Designing a nanobody against FliT

The target is the flagellar protein FliT from Escherichia coli.

Target sequence: MNNAPHLYFAWQQLVEKSQLMLRLATEEQWDELIASEMAYVNAVQEIAHLTEEVAPSTTMQEQLRPMLLLILDNESKVKQLLQIRMDELAKLVGQSSVQKSVLSAYGDQGGFVLAPQDNLF

Starting nanobody, numbered sequentially along the chain: QLQLVESGGGLVQPGGSLRLSCEASGFPVFLYDSYWYRQAPGKQRELVAFIDVLGGINYADSVKGRFTISRDNAKNTVYLQMNSLRPEDTAIYYCAKGRPGSSPEDFYWGKGTPVTVSS

Folding the sequences together gives this model.
């Protein structure tokens, strides 16, 4: 007897976690999405471990393939939404960094004394 | 980003054996299909073997029975055991990983490890 029911259950859990991550990204619940990453990674590692112990049969592989495809589709959508969010943050941080640099150069009472005159290459 | 480093290549006599390794970093690595390709001088890169996420394995006809692909998920490593090597197996061997259903232009590639089979 093999671990087929245990492996199938682990894949179901990964599907559910990928669906949760997509929902969180879609609803822009970024802190919760970041917090869910460890559980997702642990679920992937569990499946990798179970698969190495007992390779799934051809029949099991066909049962798992729809789950794999769904997980990968959810992952792709999450990555796309994350990329959009990261691009938005990068624009805001870049704009703020430029303003801070200008203000530091002219607004500090210690103002003209910057870092030591070390001309590092 | 996913980085792949091959090792285990070298010079070997005909009939000899080598074991290539491909260590991956840049999580997660399990949900990718893993491939070995090779490119001989003046030839196009060709598929040698792959192992998919679910454990399905396939080989090029020219290497069936001589080469074995395997993986160790705990080490994030994929292997190619090459036995009964022939001069025509001389090539740079590349590890690659791709999402199921993707095409080679979207794969992540290692830098390659050279294998030379000659007397």

All structures and binding changes described here are computed predictions, not experimental observations.

Step 1. Problem: What does Val29Ser do in the binder's first antigen-binding loop, CDR1? Solution: Predicted binding is essentially unchanged. Neither valine nor serine keeps steady contact with the target, so this side chain appears to matter little, although some contacts change elsewhere. The starting design remains the running best.

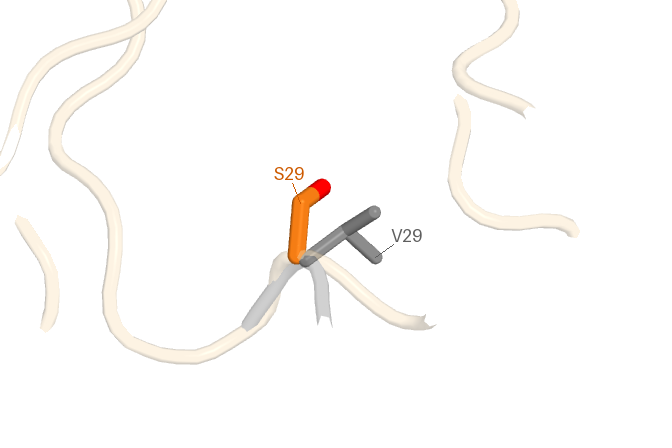
Val29Ser is shown with the old binder overlaid on the new pose, old side chain gray and new orange; target residues, otherwise blue, are too distant to appear. In every panel, a dashed line is a polar contact in that particular model; the text follows the consensus of the predictions, so the two can differ.

Step 2. Problem: How does the CDR1 pair Pro28Leu/Val29Ser fare? Solution: It is expected to enhance affinity. Pro28 has no stable contact, whereas Leu28 rests against target Tyr40, Val41 and Val44, and binder Phe27 also reaches Val41. Since Val29Ser alone is neutral, the gain probably comes from leucine covering this hydrophobic helix surface. Both mutations enter the running best.

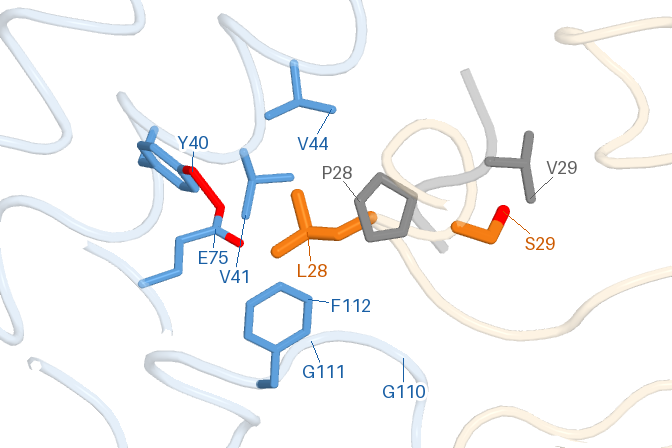
Pro28Leu/Val29Ser is shown with target residues including Tyr40, Val41 and Val44.

Step 3. Problem: What follows from Leu28Ser, which puts a small polar residue at that position? Solution: Predicted binding is reduced. Ser28 gives up the packing on target Tyr40, Val41 and Val44 and only grazes Glu75. The binder shifts, bringing its Arg99 near the target's similarly charged Lys79. Serine seems unable to cover the hydrophobic patch, and Leu28 stays.

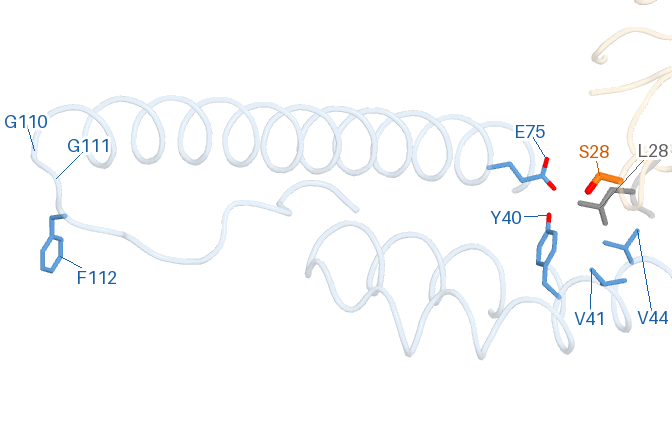
Leu28Ser appears beside target Tyr40, Val41, Val44 and Glu75.

Step 4. Problem: What is the effect of Arg99Ile in CDR3? Solution: It is expected to reduce affinity sharply. Arg99 lies against target Leu72 and hydrogen-bonds to its backbone. Isoleucine's side chain cannot make that bond, which may contribute, but the mutant cannot be placed reliably enough to tell. Arg99 is kept.

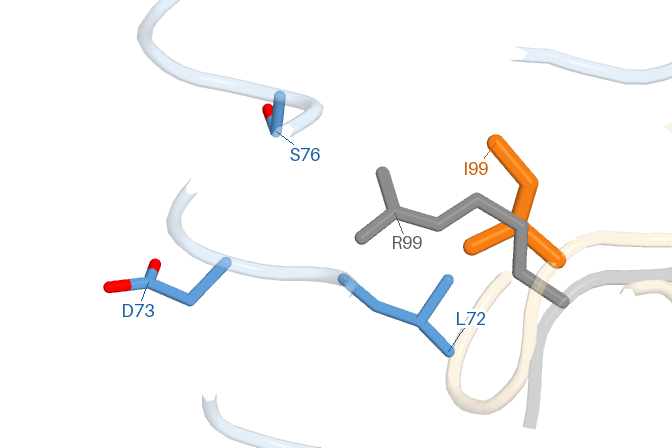
Arg99Ile is drawn with target Leu72, Asp73 and Ser76.

Step 5. Problem: What happens when Leu31Asp/Pro100Tyr alters CDR1 and CDR3 together? Solution: Predicted binding is greatly reduced. Leu31 touches target Val44, while Asp31, in a shifted pose, meets target Leu72 and sits near the negatively charged Glu75. Binder position 100 trades target Leu72 for packing on Leu69 and a hydrogen bond to Arg65. An acid on a largely hydrophobic surface beside another acid is plausibly costly, but neither mutation is tested alone. Both are dropped.

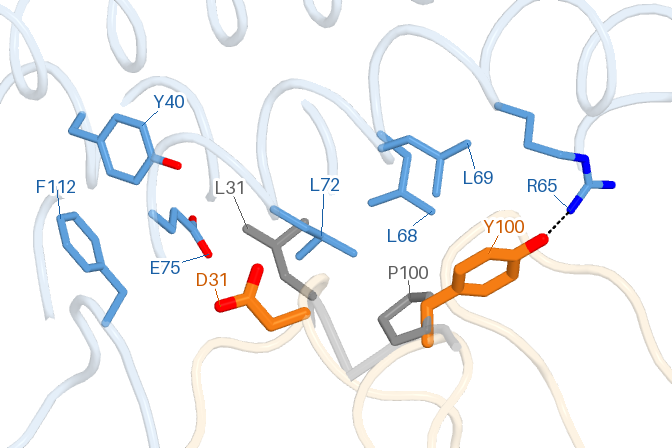
Leu31Asp/Pro100Tyr is shown among target Arg65, Leu69, Leu72 and Glu75.

Step 6. Problem: How does the design respond to Asp52Thr in CDR2? Solution: Predicted binding stays about the same. Binder Asp52 only brushes target Arg65, and Thr52 has no lasting contact. The pose moves, but this marginal charge seems to contribute little. The running best is unaltered.

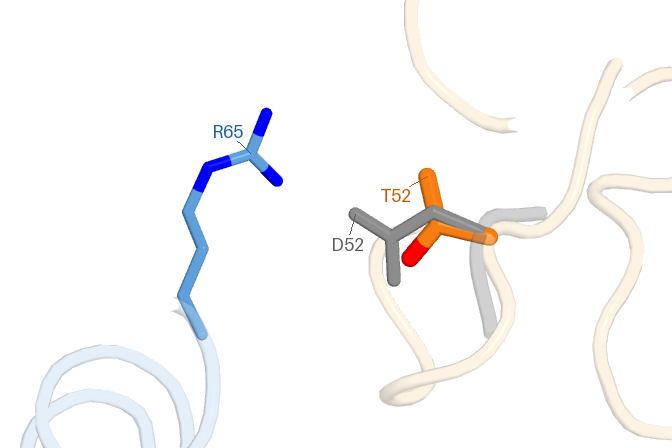
Asp52Thr appears next to target Arg65.

Step 7. Problem: What does the combination Leu28Ser/Asp52Thr do? Solution: A slight reduction in affinity is expected. Ser28 hydrogen-bonds to target Glu75 in place of leucine's hydrophobic packing, while Thr52 again finds no steady partner. As the binder shifts, its Leu31 gains target Trp11 and Leu14, but its Leu54 loses Arg65 and Leu68. The new contacts may offer partial compensation, and neither mutation is kept.

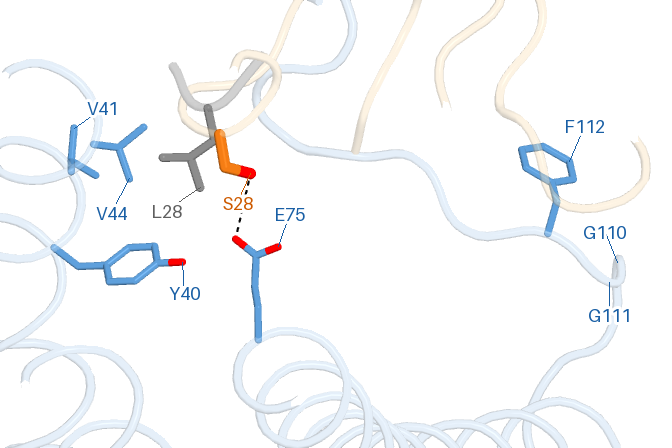
The Leu28Ser mutation of this pair is drawn with target Tyr40, Val41, Val44 and Glu75.

Step 8. Problem: What comes of Leu28Pro/Ser103Pro, placing prolines in CDR1 and CDR3? Solution: Predicted binding is reduced. Pro28 loses the contacts with target Tyr40, Val41 and Val44, and position 103 has no steady contact before or after. The pose shifts, and binder Arg99 stops packing against target Leu72. Losing Leu28 is the likely cause given the earlier steps, though Pro103 could contribute. The pair is discarded.

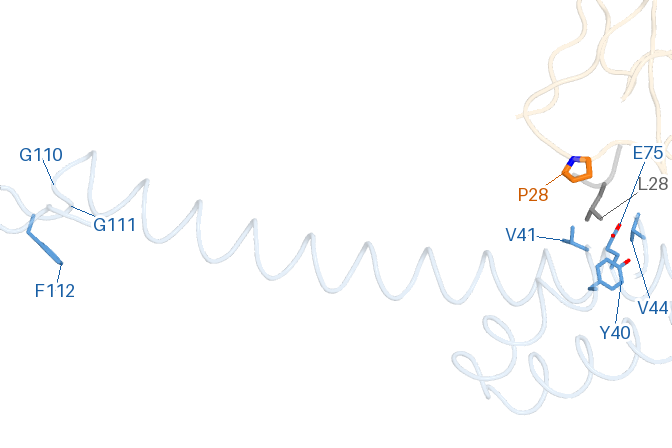
Leu28Pro is shown near target Tyr40, Val41 and Val44.

Step 9. Problem: How does Phe30Leu, replacing a CDR1 ring with a smaller aliphatic group, turn out? Solution: Predicted binding is improved. Phe30 contacts target Val44, Ile47, Ala48 and Thr51, whereas Leu30 touches Gln45 and Ala48. Meanwhile, binder Leu31, Tyr32 and Pro100 gain target Leu68, Leu72 and Leu69, respectively, and binder Asp72 no longer sits close to the target's acidic Glu52. The smaller side chain may let the surrounding loops settle more closely. Leu30 joins the running best.

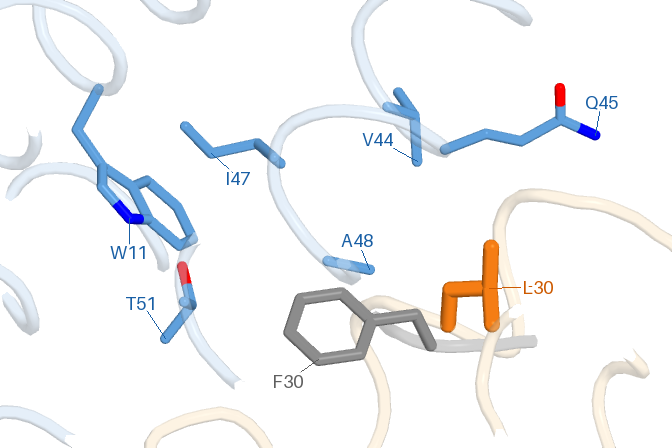
Phe30Leu is drawn with target Val44, Gln45, Ile47, Ala48 and Thr51.

Step 10. Problem: What does Pro100Arg do in CDR3? Solution: It is expected to enhance affinity slightly. Pro100 touches target Leu69 and Leu72; Arg100 keeps Leu69 but lies near the target's positively charged Arg65. Binder Leu54 also loses target Leu68. These contacts do not explain the gain. Arg100 is carried forward.

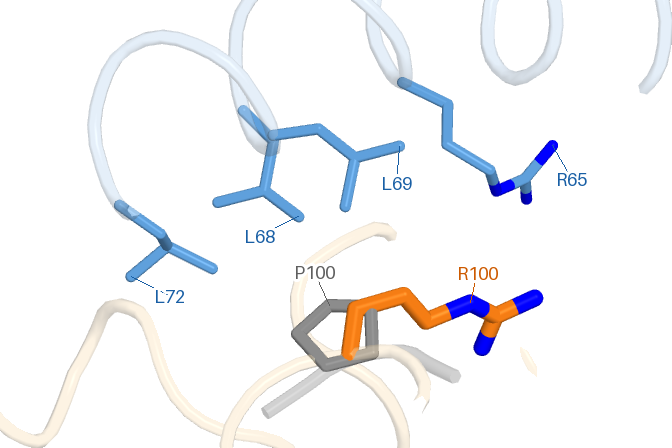
Pro100Arg appears with target Arg65, Leu68, Leu69 and Leu72.

Step 11. Problem: What is the result of Gly26Thr at the start of CDR1? Solution: Predicted binding falls steeply. Gly26 has no steady target contact, and the mutant has no dependable pose, so contacts offer no explanation. Glycine may allow a backbone shape that the branched threonine resists. Gly26 stays.

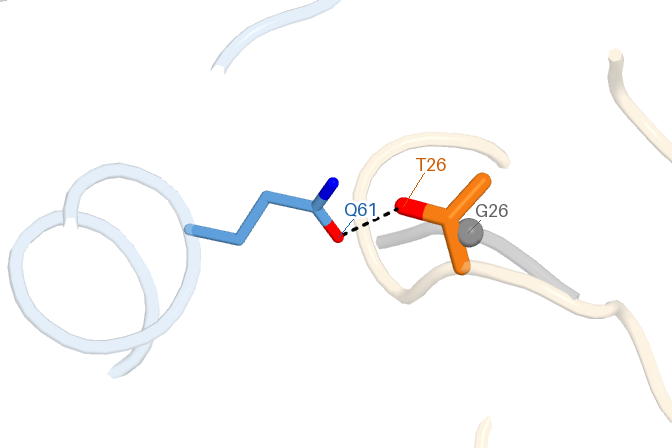
Gly26Thr is shown near target Gln61, with the old binder overlaid on the new pose.

Step 12. Problem: How does Leu54Tyr fare in CDR2? Solution: A large loss of affinity is predicted. Leu54 nestles among target Trp11, Gln61, Leu64 and Arg65, while the tyrosine variant's placement is uncertain. A bulkier ring with a polar tip may fit poorly in a site that suits leucine. Leu54 is retained.

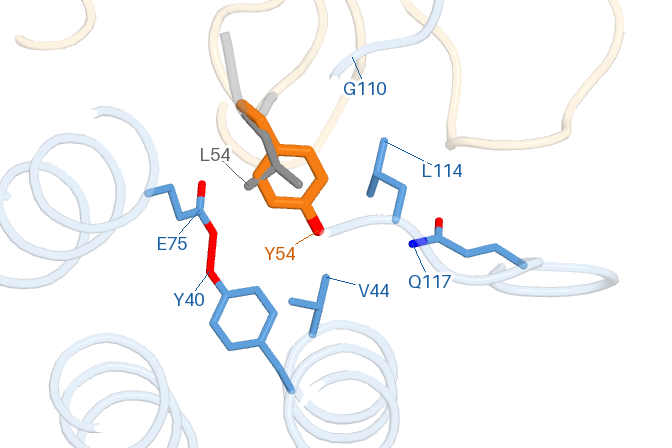
Leu54Tyr is shown with the old binder overlaid on the new pose, near target Tyr40, Val44, Glu75 and Leu114.

Step 13. Problem: What follows from Leu31Ala/Arg100Glu? Solution: Predicted binding is greatly reduced. In the running best, Leu31 contacts target Trp11, Val44 and Leu68, and Arg100 touches Leu69 near Arg65. Glutamate might seem a natural partner for that target arginine, yet no reliable pose emerges. Alanine may leave a hydrophobic gap, but the two effects cannot be separated. Neither mutation is adopted.

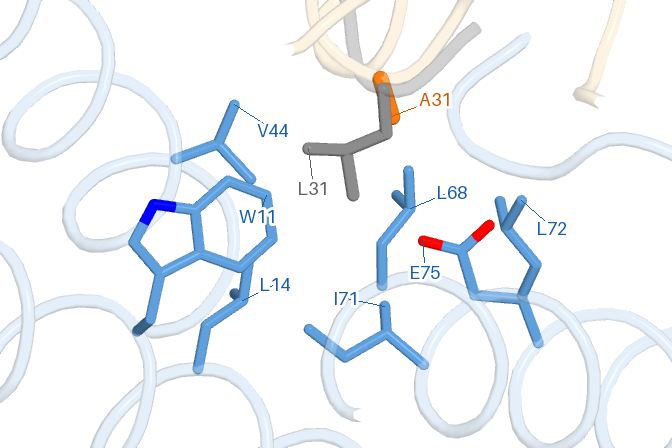
Leu31Ala is drawn among target Trp11, Leu14, Val44 and Leu68.

Step 14. Problem: What happens with the aromatic substitution Arg99Tyr? Solution: It is expected to reduce affinity substantially. Both side chains lie against target Leu72, but contacts change elsewhere. Target Glu52 loses its salt bridge to binder Arg71 and its hydrogen bond to binder Asn73, and now lies near binder Asp72. Binder Tyr32 gains a hydrogen bond to target Lys79, apparently too little to compensate. Together with step 4, this suggests that hydrophobic bulk cannot replace arginine's reach or charge. Arg99 remains.

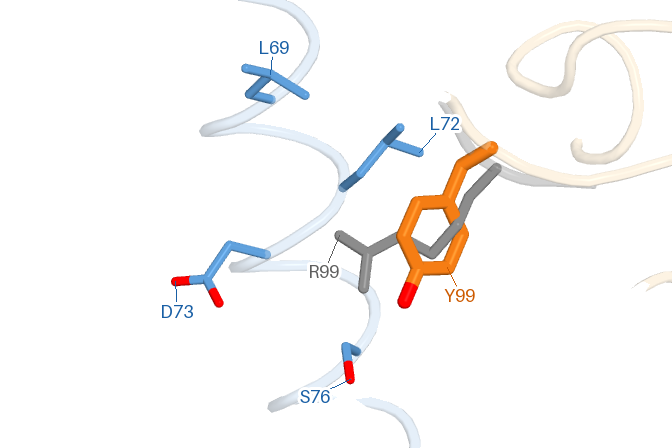
Arg99Tyr appears beside target Leu69, Leu72, Asp73 and Ser76.

Step 15. Problem: What does Leu28Ser do now that Leu30 and Arg100 are present? Solution: Predicted binding is again reduced. Ser28 touches target Phe112 instead of Tyr40, Val41 and Val44. New contacts between binder Gln1 and target Asn119 do not appear to make up for uncovering that patch. Leu28 is kept.

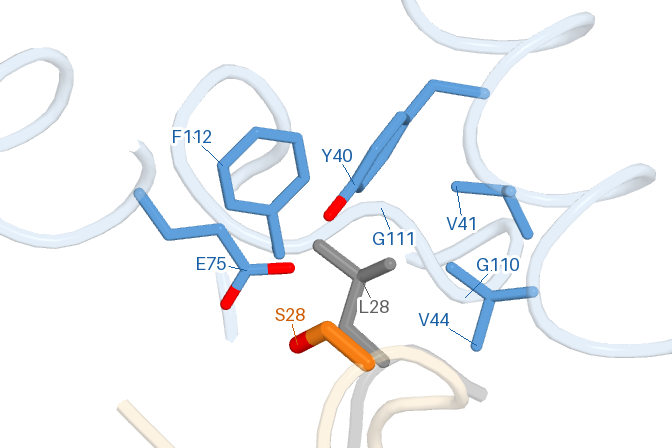
Leu28Ser is shown with target Tyr40, Val41, Val44 and Phe112.

Step 16. Problem: How does CDR1 respond to Phe27Val/Leu30Tyr? Solution: The pair is expected to reduce affinity. Val27 keeps the contact with target Gln45, adding Val44 and a backbone hydrogen bond to Gln109. Tyr30 keeps target Ala48, exchanges Gln45 for Val44 and Ile47, and hydrogen-bonds to Thr51. However, the binder shifts, and its Leu31, Tyr32 and Arg71 lose target Leu68, Leu72 and Glu52, respectively. A ring at position 30 may displace its neighbours, consistent with step 9, though Val27 could share responsibility. Both are dropped.

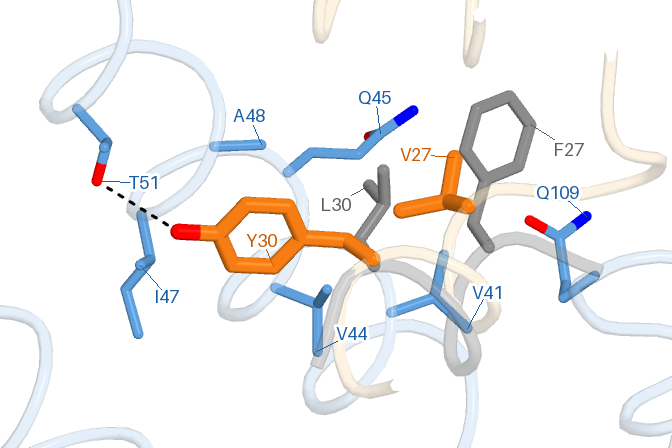
Phe27Val/Leu30Tyr is drawn with target Val44, Gln45, Ala48, Thr51 and Gln109.

Step 17. Problem: What is the effect of Leu31Phe/Arg99Tyr? Solution: Predicted binding is strongly reduced. Leu31 sits against target Trp11, Val44 and Leu68, and Arg99 against Leu72, but the double mutant has no trustworthy pose for comparison. Arg99Tyr is already very costly alone, so little can be concluded about Phe31. The running best stands.

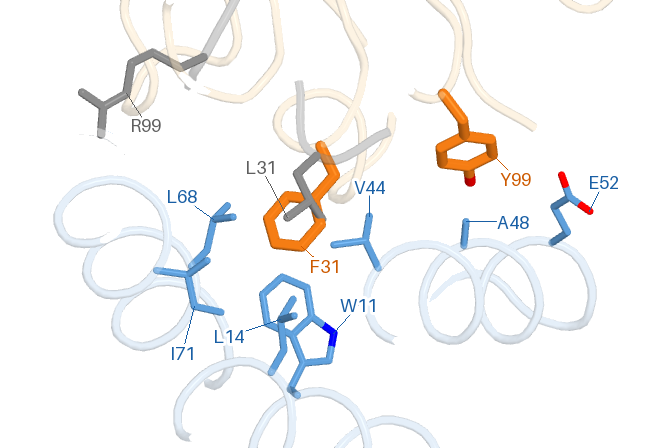
Leu31Phe/Arg99Tyr appears with target Trp11, Leu14, Val44 and Leu68.

The best design overall carries Pro28Leu/Val29Ser/Phe30Leu/Pro100Arg. Its interface is modelled with confidence, and its predicted binding is much improved over the start.

Final sequence: QLQLVESGGGLVQPGGSLRLSCEASGFLSLLYDSYWYRQAPGKQRELVAFIDVLGGINYADSVKGRFTISRDNAKNTVYLQMNSLRPEDTAIYYCAKGRRGSSPEDFYWGKGTPVTVSS

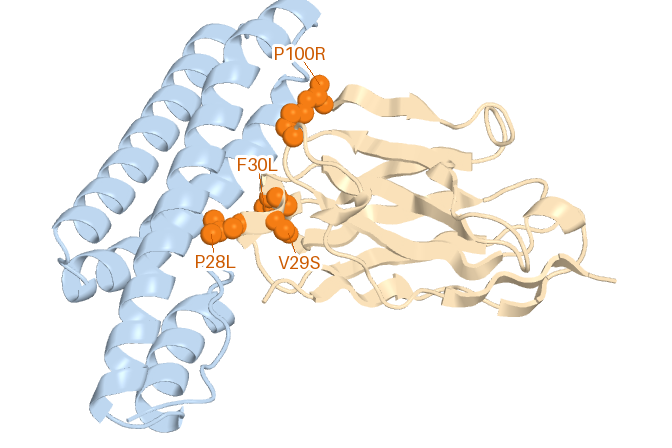
The final complex shows the target in pale blue and the binder in pale orange, with side chains that differ from the start as orange spheres.

For this target, the predictions favor medium-sized aliphatic side chains against a largely hydrophobic helical surface. Binder Leu28 covers target Tyr40, Val41 and Val44, and binder Leu30, preferred over phenylalanine, meets Gln45 and Ala48. Binder Leu31 spans target Trp11, Val44 and Leu68, while Val53 and Leu54 of CDR2 gather around the same Trp11.

Around this core, the favored design rests its Tyr32 and Arg99 on target Leu72, and its framework Arg71 and Asn73 make polar contacts with target Glu52. Arginine is strongly preferred at binder position 99 and slightly preferred over proline at 100. The mutations tried singly at 29 and 52 make little difference.

The predictions argue against serine or proline at binder position 28, threonine at 26, tyrosine at 54, and isoleucine or tyrosine at 99. Replacing Leu31 also looks risky, although that evidence comes only from paired mutations. In these models, new hydrogen bonds do not make up for disturbing the leucine packing.